Engineer: The target is an archaeal dihydroneopterin aldolase: MIDPARKYFHCTDRERAIFESGIKLGAIFHQYTGVPINESNREDIERTIEKSVMLQPFVKSVSVSINIDGHGNTSFRYMSLSGDMLDVRLTIKYKDQEVNARMQYMQDLDYPLMYLEE

The starting nanobody, numbered sequentially along its chain, is: QVQLVETGGGLVQAGGSLRLSCVASGGNFTSNFMGWFRQAPGKERDFVAGIIVPPNFIYYQDSVKGRFTISRDNAKNTVYLQMNSLKPEDTAVYYCKANIPLPSSPGEGIEVWGRGTLVTVSS

The two are predicted to dock like this:
């Protein structure tokens, strides 16, 4: 593993892994919201985001599910991907540390929560 | 700030071809999505074609499949739309769009639009 930025971090390896998980989830939210999507391309867009994220450093695995149900569209019209549609599971590995994180819209909180999973 | 500038629009006969270019400039540019939309008079802006990089996934609105081709030159920060077999219903202002992450302003700076370039297809 090559980590040329290590000298700028003043934290434990676990703290670094947690930090990286937040950055990756935040990047997905910011880089892919607004992407044109409908039912006919939904699965292709899910796999495309997964492939892109797997290229990032320290990513062990990622799973993306996009829920367009309840947004009232037909398969012919395109909508903008929004954060409340995303359900992302992410595993970061930094050295010997593994961290599982998730981005999920929480109905009771009315916002997409990014958090650590056990 | 990132700016998108479209060129290549104009007047063309039905059955003809045009190539649109969109050059992204300014700032520290990172974009996973670039694409084309169009807006005909009195209509809503419609998606035309998009490219996601990485891993280089390309998709089109059904009405332009087989006639239009999108491509991207990352070294030049440029996206192209080759439009062949043009029809009068392709007449519109064509807009380039990019999604740009802005950590301090979620949603506001995610979408950047060009000024548009007019394409007129005469019968």
């Amino acid at each position: 593993m090559i980590d040329p930025a290590r000298k700028y971090f003043h934290c434990t390896d676990r703290e670094r892994a947690i930090f990286e998980s937040g950055i990756k989830l935040g990047a997905i939210f910011h880089q892919y919201t607004g992407v044109p999507i409908n039912e006919s391309n939904r699965e292709d867009i899910e796999r495309t985001i997964e492939k892109s994220v797997m290229l990032q450093p320290f990513v062990k695995s990622v799973s993306v599910s996009i829920n367009i149900d309840g947004h009232g569209n037909t398969s012919f019209r395109y909508m903008s991907l929004s954060g409340d549609m995303l359900d992302v599971r992410l595993t970061i590995k930094y050295k010997d540390q593994e961290v599982n994180a998730r981005m999920q819209y929480m109905q009771d909180l009315d916002y997409p929560l990014m958090y650590l999973e056990e | 700030q990132v700016q998108l500038v479209e060129t290549g629009g104009g007047l063309v006969q039905a059955g003809g071809s045009l190539r649109l270019s969109c050059v992204a400039s300014g700032g520290n540019f990172t974009s996973n999505f670039m694409g084309w939309f169009r807006q005909a008079p009195g209509k809503e802006r419609d998606f035309v074609a998009g490219i996601i990089v990485p891993p280089n996934f390309i998709y089109y609105q059904d009405s332009v499949k087989g006639r239009f081709t999108i491509s991207r030159d990352n070294a030049k920060n440029t996206v192209y739309l080759q439009m062949n077999s043009l029809k009068p219903e392709d007449t519109a202002v064509y807009y380039c769009k990019a999604n740009i992450p802005l950590p301090s302003s979620p949603g506001e700076g995610i979408e950047v639009w060009g000024r548009g370039t007019l394409v007129t297809v005469s019968s």

Analyst: Every structure and binding effect here is inferred by computation rather than observed.

Engineer: Tighter or looser binding after N to M at position 99 of the binder?

Analyst: Much looser, by prediction. N99, in CDR3, hydrogen bonds to the backbone of target T33, while the mutant has no reliable pose. Methionine lacks asparagine's amide, so it probably leaves that backbone without its partner.

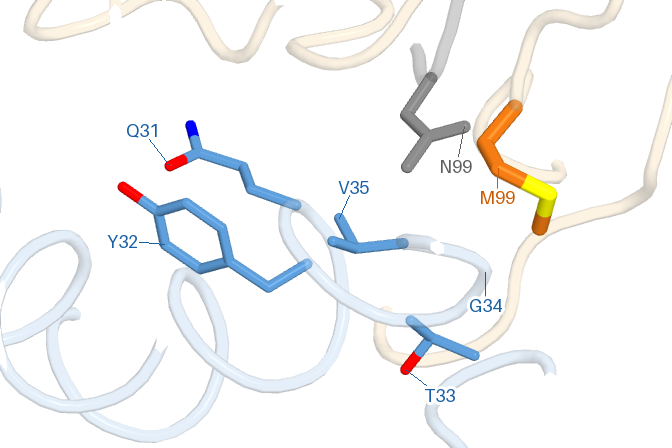
N to M at position 99 near target Q31, Y32, T33, G34 and V35, with the old side chain gray, the new one orange and target residues blue. The close-ups each come from a single predicted structure, whose polar contacts are dashed; the description keeps to bonds found in a majority of the models.

Engineer: If we swap F to Y at position 33, does the binder hold on any differently?

Analyst: Yes, it is predicted to lose hold badly. F33, in CDR1, rests against target V35 and P36, and with tyrosine the model cannot place the binder with confidence. The added hydroxyl may be hard to accommodate beside these nonpolar residues.

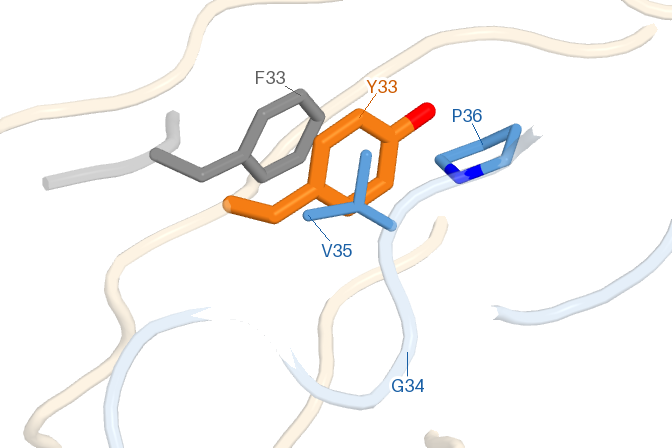
F to Y at position 33, with target G34, V35 and P36.

Engineer: Is K to L at position 97 better, worse or the same as the parent sequence?

Analyst: Far worse in predicted binding. K97, in CDR3, hydrogen bonds to the backbone of target G34, and the mutant finds no convincing pose. Leucine is shorter and has no amino group, so it cannot replace that bond.

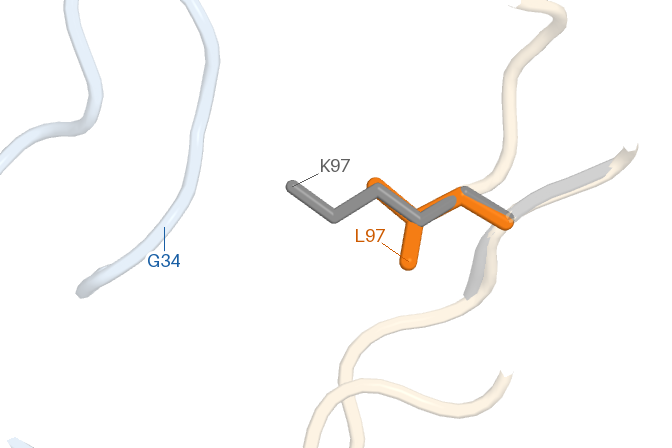
K to L at position 97 near target G34, with the mutant laid onto the earlier pose.

Engineer: Tighter or looser after P to M at position 54?

Analyst: Looser, as modelled. P54, in CDR2, lies against target L55. M54 instead makes a backbone hydrogen bond to target Y32, and binder P55 gains contact with target S52. Those gains may not repay the loss of proline's packing and rigidity.

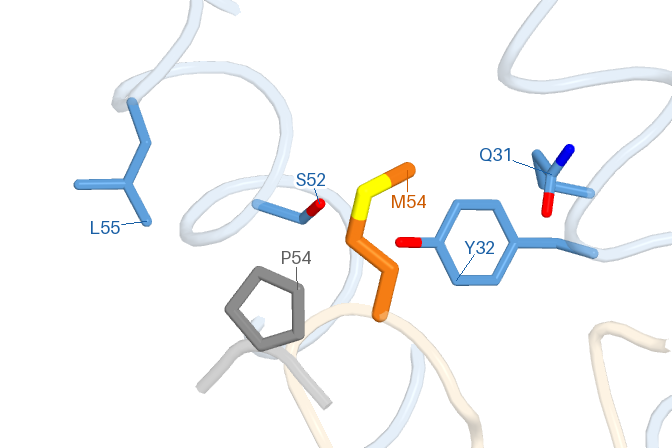
P to M at position 54, with target Q31, Y32, S52 and L55.

Engineer: With I to V at position 52, does the grip change?

Analyst: Yes, the predicted grip weakens. I52, in CDR2, touches T48 on a target helix, whereas the mutant's placement is uncertain. Valine is one carbon shorter and may not fill the space. The starting design remains the parent sequence.

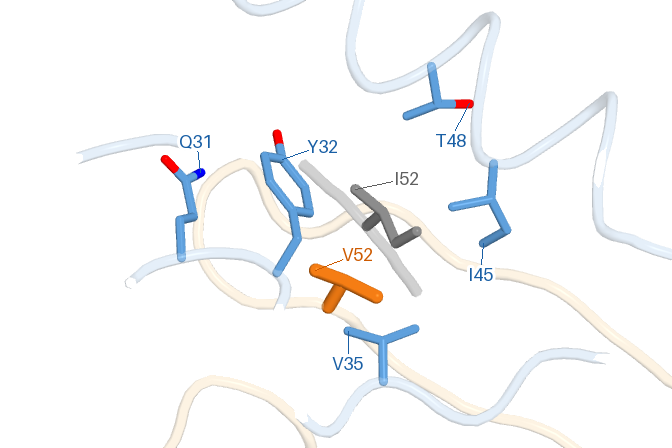
I to V at position 52, with target Q31, Y32, V35, I45 and T48.

Engineer: How does P to L at position 101 compare with the parent sequence?

Analyst: Better, according to the prediction. P101, in CDR3, only grazes target H30 and Q31, while L101 settles against both. Binder G107 also gains backbone hydrogen bonds to target H30 and T33. Leucine's reach, and perhaps a freer backbone, seem to seat the loop against this helix. This mutant becomes the parent sequence.

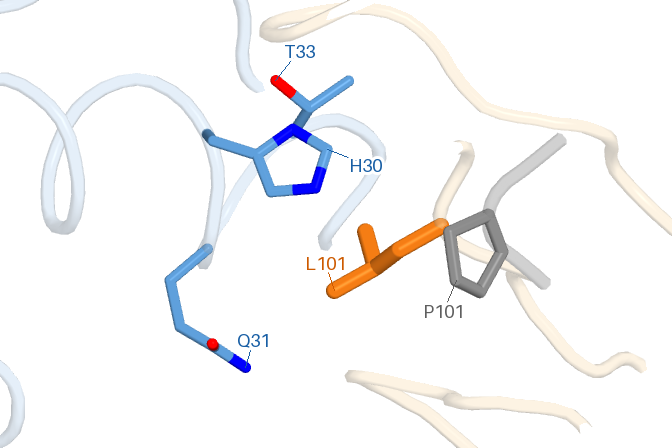
P to L at position 101, with target H30, Q31 and T33 and the old binder laid onto the new pose.

Engineer: Tighter or looser after P to V at position 54?

Analyst: The prediction is looser. In this parent sequence P54 contacts target Q31, whereas V54 forms a backbone hydrogen bond to target Y32. Binder P106 picks up target F29, but three links disappear: binder N32 to the target T33 backbone, binder I52 to target I45, and binder G107 to target H30. The substitution appears to unsettle neighbouring loops.

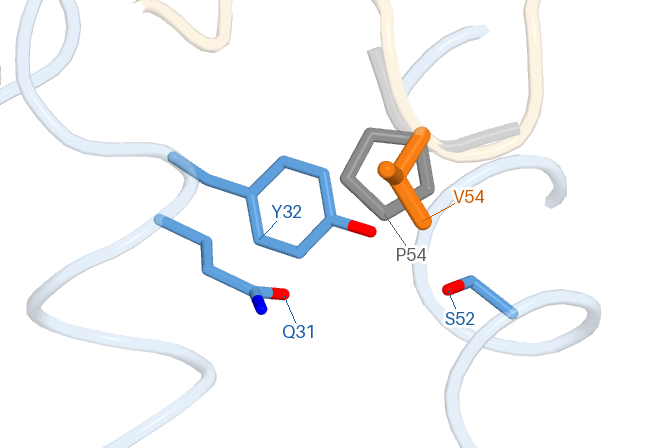
P to V at position 54, with target Q31, Y32 and S52.

Engineer: If we swap S to R at position 105, does it hold on differently?

Analyst: Not really; predicted binding is about the same. At this CDR3 position, serine and arginine both just brush target H30, so the added length and charge find no evident partner. Serine stays.

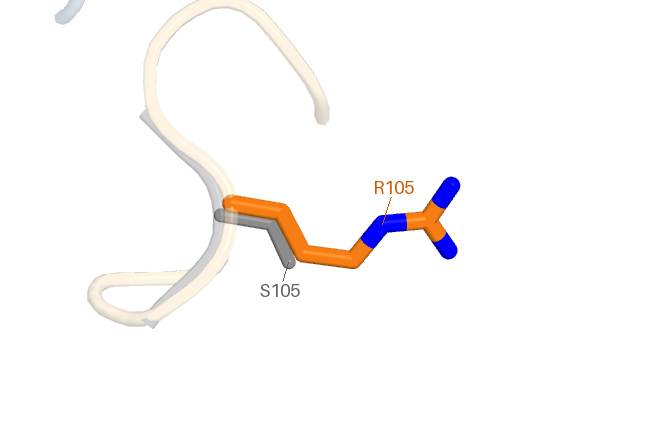
S to R at position 105, with no target residue close enough to be drawn.

Engineer: Is N to S at position 99 better, worse or the same?

Analyst: Predicted binding is far worse. N99 now sits against target G34 and hydrogen bonds to its backbone, but serine yields no dependable pose. Serine is polar yet short, and methionine is long yet nonpolar, which suggests this site needs both reach and hydrogen bonding.

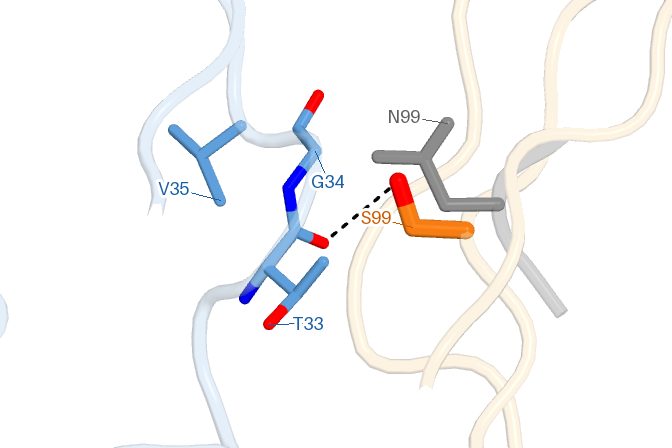
N to S at position 99, with target T33, G34 and V35.

Engineer: Tighter or looser after P to Y at position 106?

Analyst: Far looser, as computed. P106, in CDR3, leans on target H30, and the mutant cannot be placed reliably. Tyrosine may be too bulky here, or the loop may need proline's bend.

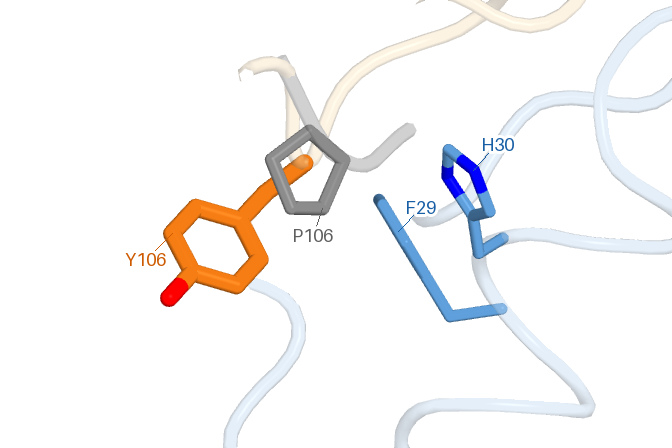
P to Y at position 106, with target F29 and H30.

Engineer: Does P to S at position 54 change the hold?

Analyst: Yes, the modelled hold is weaker. P54's contact with target Q31 gives way to backbone hydrogen bonds from S54 to target Y32 and S52, and binder F57 gains target I45. However, binder N32 loses its bond to the target T33 backbone, and binder I52 leaves target I45. New hydrogen bonds at one position need not improve the whole interface.

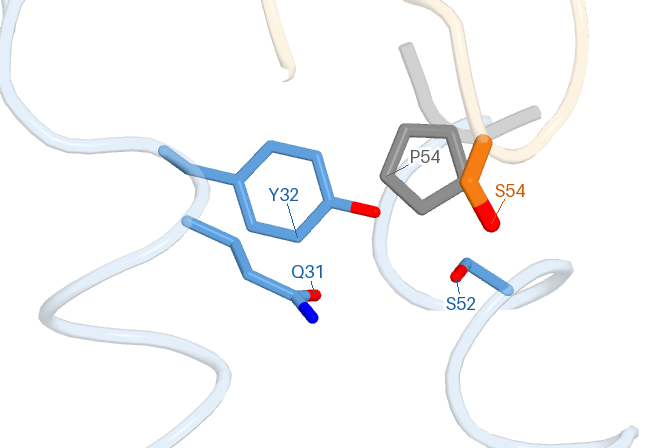
P to S at position 54, with target Q31, Y32 and S52.

Engineer: And S to Q at position 105: better, worse or the same?

Analyst: Far worse, by prediction. S105 hardly meets target H30, yet glutamine leaves the binder without a trustworthy pose. The contacts do not explain this, and size alone cannot, since arginine is tolerated.

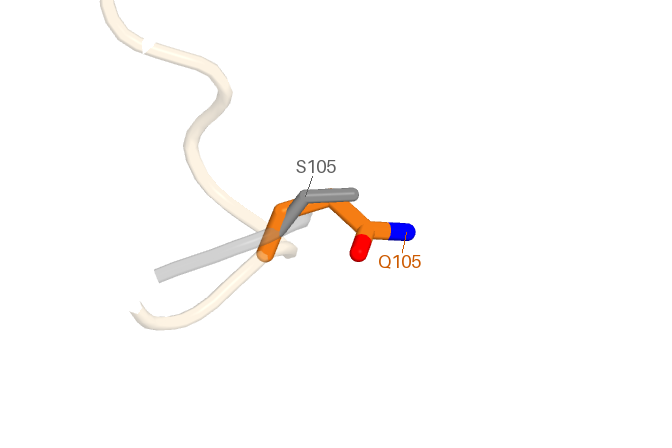
S to Q at position 105, with no target residue near enough to be shown.

Engineer: Tighter or looser after F to P at position 57?

Analyst: It is expected to be much looser. F57, in CDR2, covers D44 and T48 on a target helix, and no clear pose emerges for the mutant. Proline removes the broad aromatic face and may also distort the backbone.

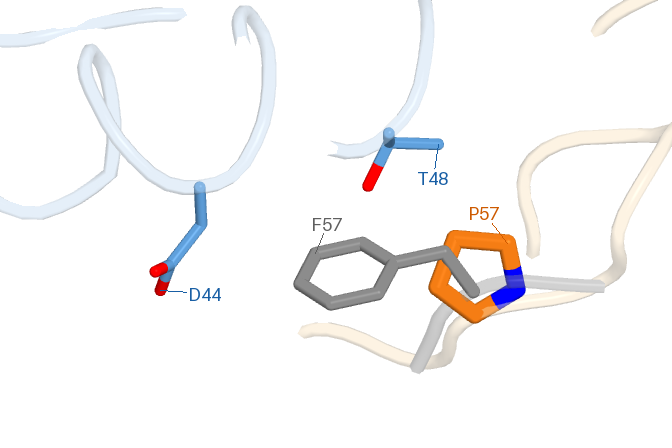
F to P at position 57, with target D44 and T48.

Engineer: If we swap F to V at position 33, is the hold any different?

Analyst: Yes, the predicted hold falls sharply. F33 rests on target P36, while valine gives no credible placement. Aromatic rings stack well on proline, and valine probably leaves a gap. Together with the tyrosine mutant, this points to a close fit around an unmodified phenyl ring.

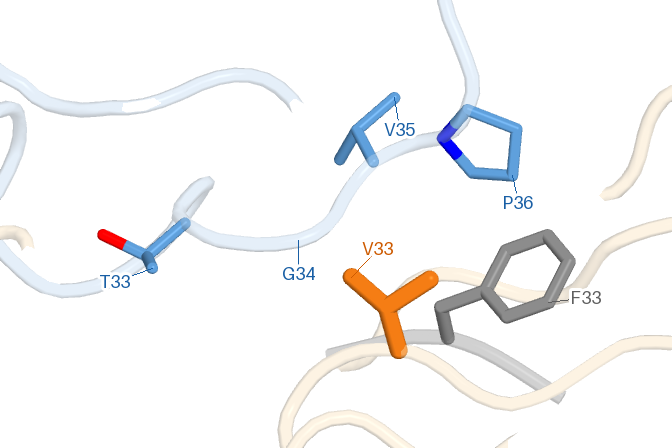
F to V at position 33, with target T33, G34, V35 and P36.

Engineer: Where does P to I at position 54 stand against the parent sequence?

Analyst: Worse in modelled binding. I54 trades proline's contact with target Q31 for a backbone hydrogen bond to target Y32. Again binder N32 loses the target T33 backbone and binder I52 loses target I45. Methionine, valine, serine and isoleucine all fall short, so proline's constraint on the loop probably matters more than size or polarity.

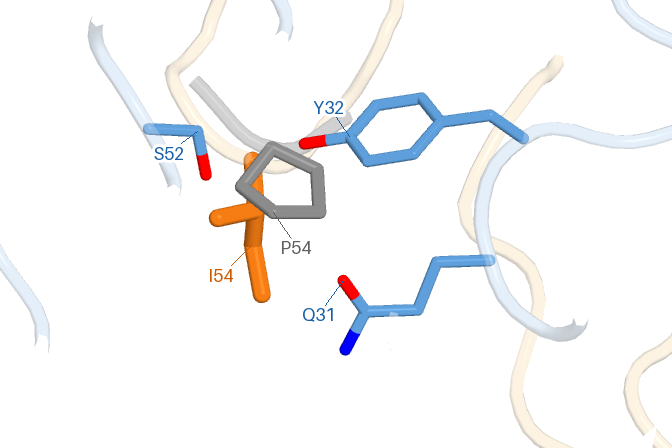
P to I at position 54, with target Q31, Y32 and S52.

Engineer: Tighter or looser after G to W at position 107?

Analyst: Tighter, by prediction. G107, in CDR3, makes backbone hydrogen bonds to target H30 and T33. W107 keeps the one to H30 and lays its ring against target I23, plausibly burying nonpolar helix surface that glycine cannot reach.

The pose also shifts. Binder T30 and the backbone of binder N32 now bond to target Q31, and N32's side chain exchanges the target Q31 and T33 backbones for target Y32. Binder I52 loses target V35. The gain may reflect this rearrangement as well as the ring. This mutant becomes the parent sequence.

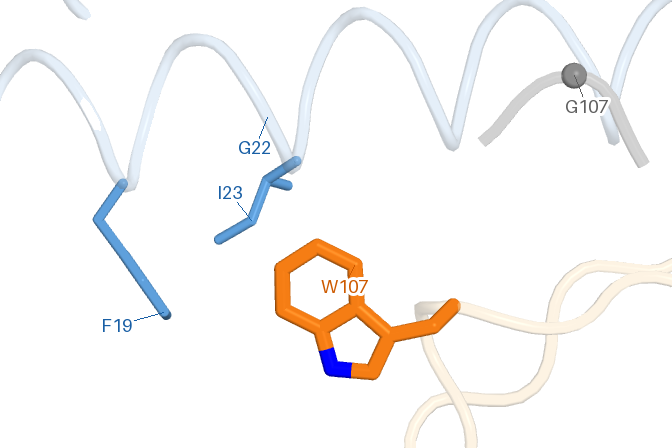
G to W at position 107, with target F19, G22 and I23 and the old binder laid onto the new pose.

Engineer: Does swapping G to V at position 109 alter the hold?

Analyst: Yes, it is predicted to lose a great deal of hold. G109, in CDR3, makes a backbone hydrogen bond to target H30, while V109 presses on target T33 instead. The pose shifts, undoing the new bonds from binder T30 and N32 and restoring the earlier contacts of binder N32 and I52. Glycine probably permits a close approach that branched valine obstructs.

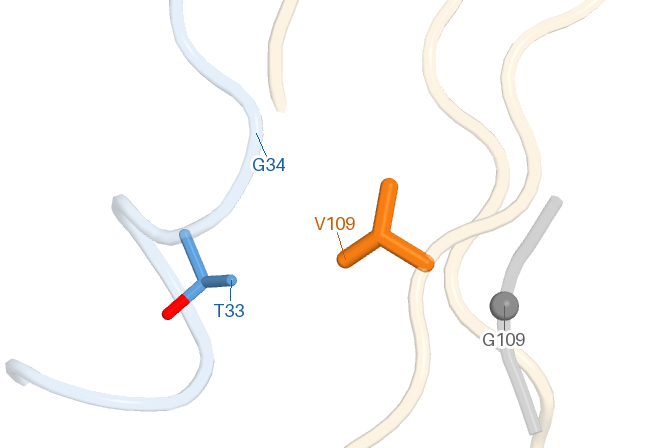
G to V at position 109, with target T33 and G34 and the old binder laid onto the new pose.

Engineer: Which design is best overall?

Analyst: The one combining P to L at position 101 and G to W at position 107. Its predicted binding is far better than the starting design's, with moderate confidence in the interface. Its sequence is: QVQLVETGGGLVQAGGSLRLSCVASGGNFTSNFMGWFRQAPGKERDFVAGIIVPPNFIYYQDSVKGRFTISRDNAKNTVYLQMNSLKPEDTAVYYCKANILLPSSPWEGIEVWGRGTLVTVSS

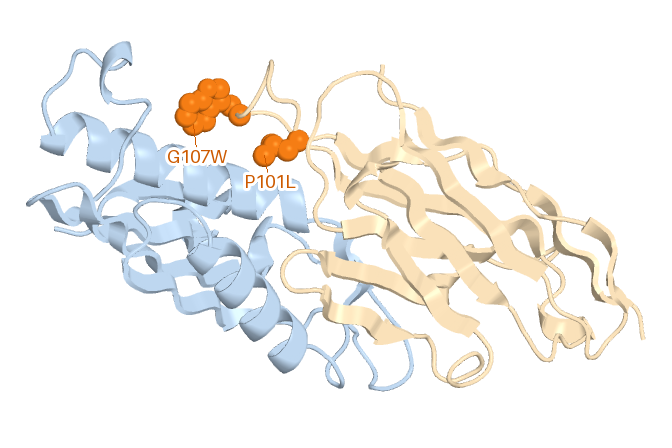
The whole final complex, target pale blue and binder pale orange, with side chains that differ from the start as orange spheres.

Engineer: What does this target want from a binder?

Analyst: The predictions favor nonpolar side chains on its helices: binder L101 on target A27 and Q31, binder W107 on target I23, and binder I52 and F57 around target T48. Target V35 and P36 suit the plain aromatic ring of binder F33. Binder F37, F47 and Y59 also surround P36, though no mutant tests them.

The target backbone from Q31 to G34 calls for polar partners with enough reach, supplied by binder K97 and N99, while binder T30 and N32 bond to the nearby Q31 and Y32. Loop shape seems to matter too, favoring proline at binder positions 54 and 106 and glycine at 109.

The predictions argue against removing the polar groups at 97 and 99, shrinking the side chains at 33, 52, 57 or 99, adding a hydroxyl at 33, or placing glutamine at 105. They favor adding nonpolar bulk at 101 and 107, where the starting side chains leave nearby helix surface largely unused.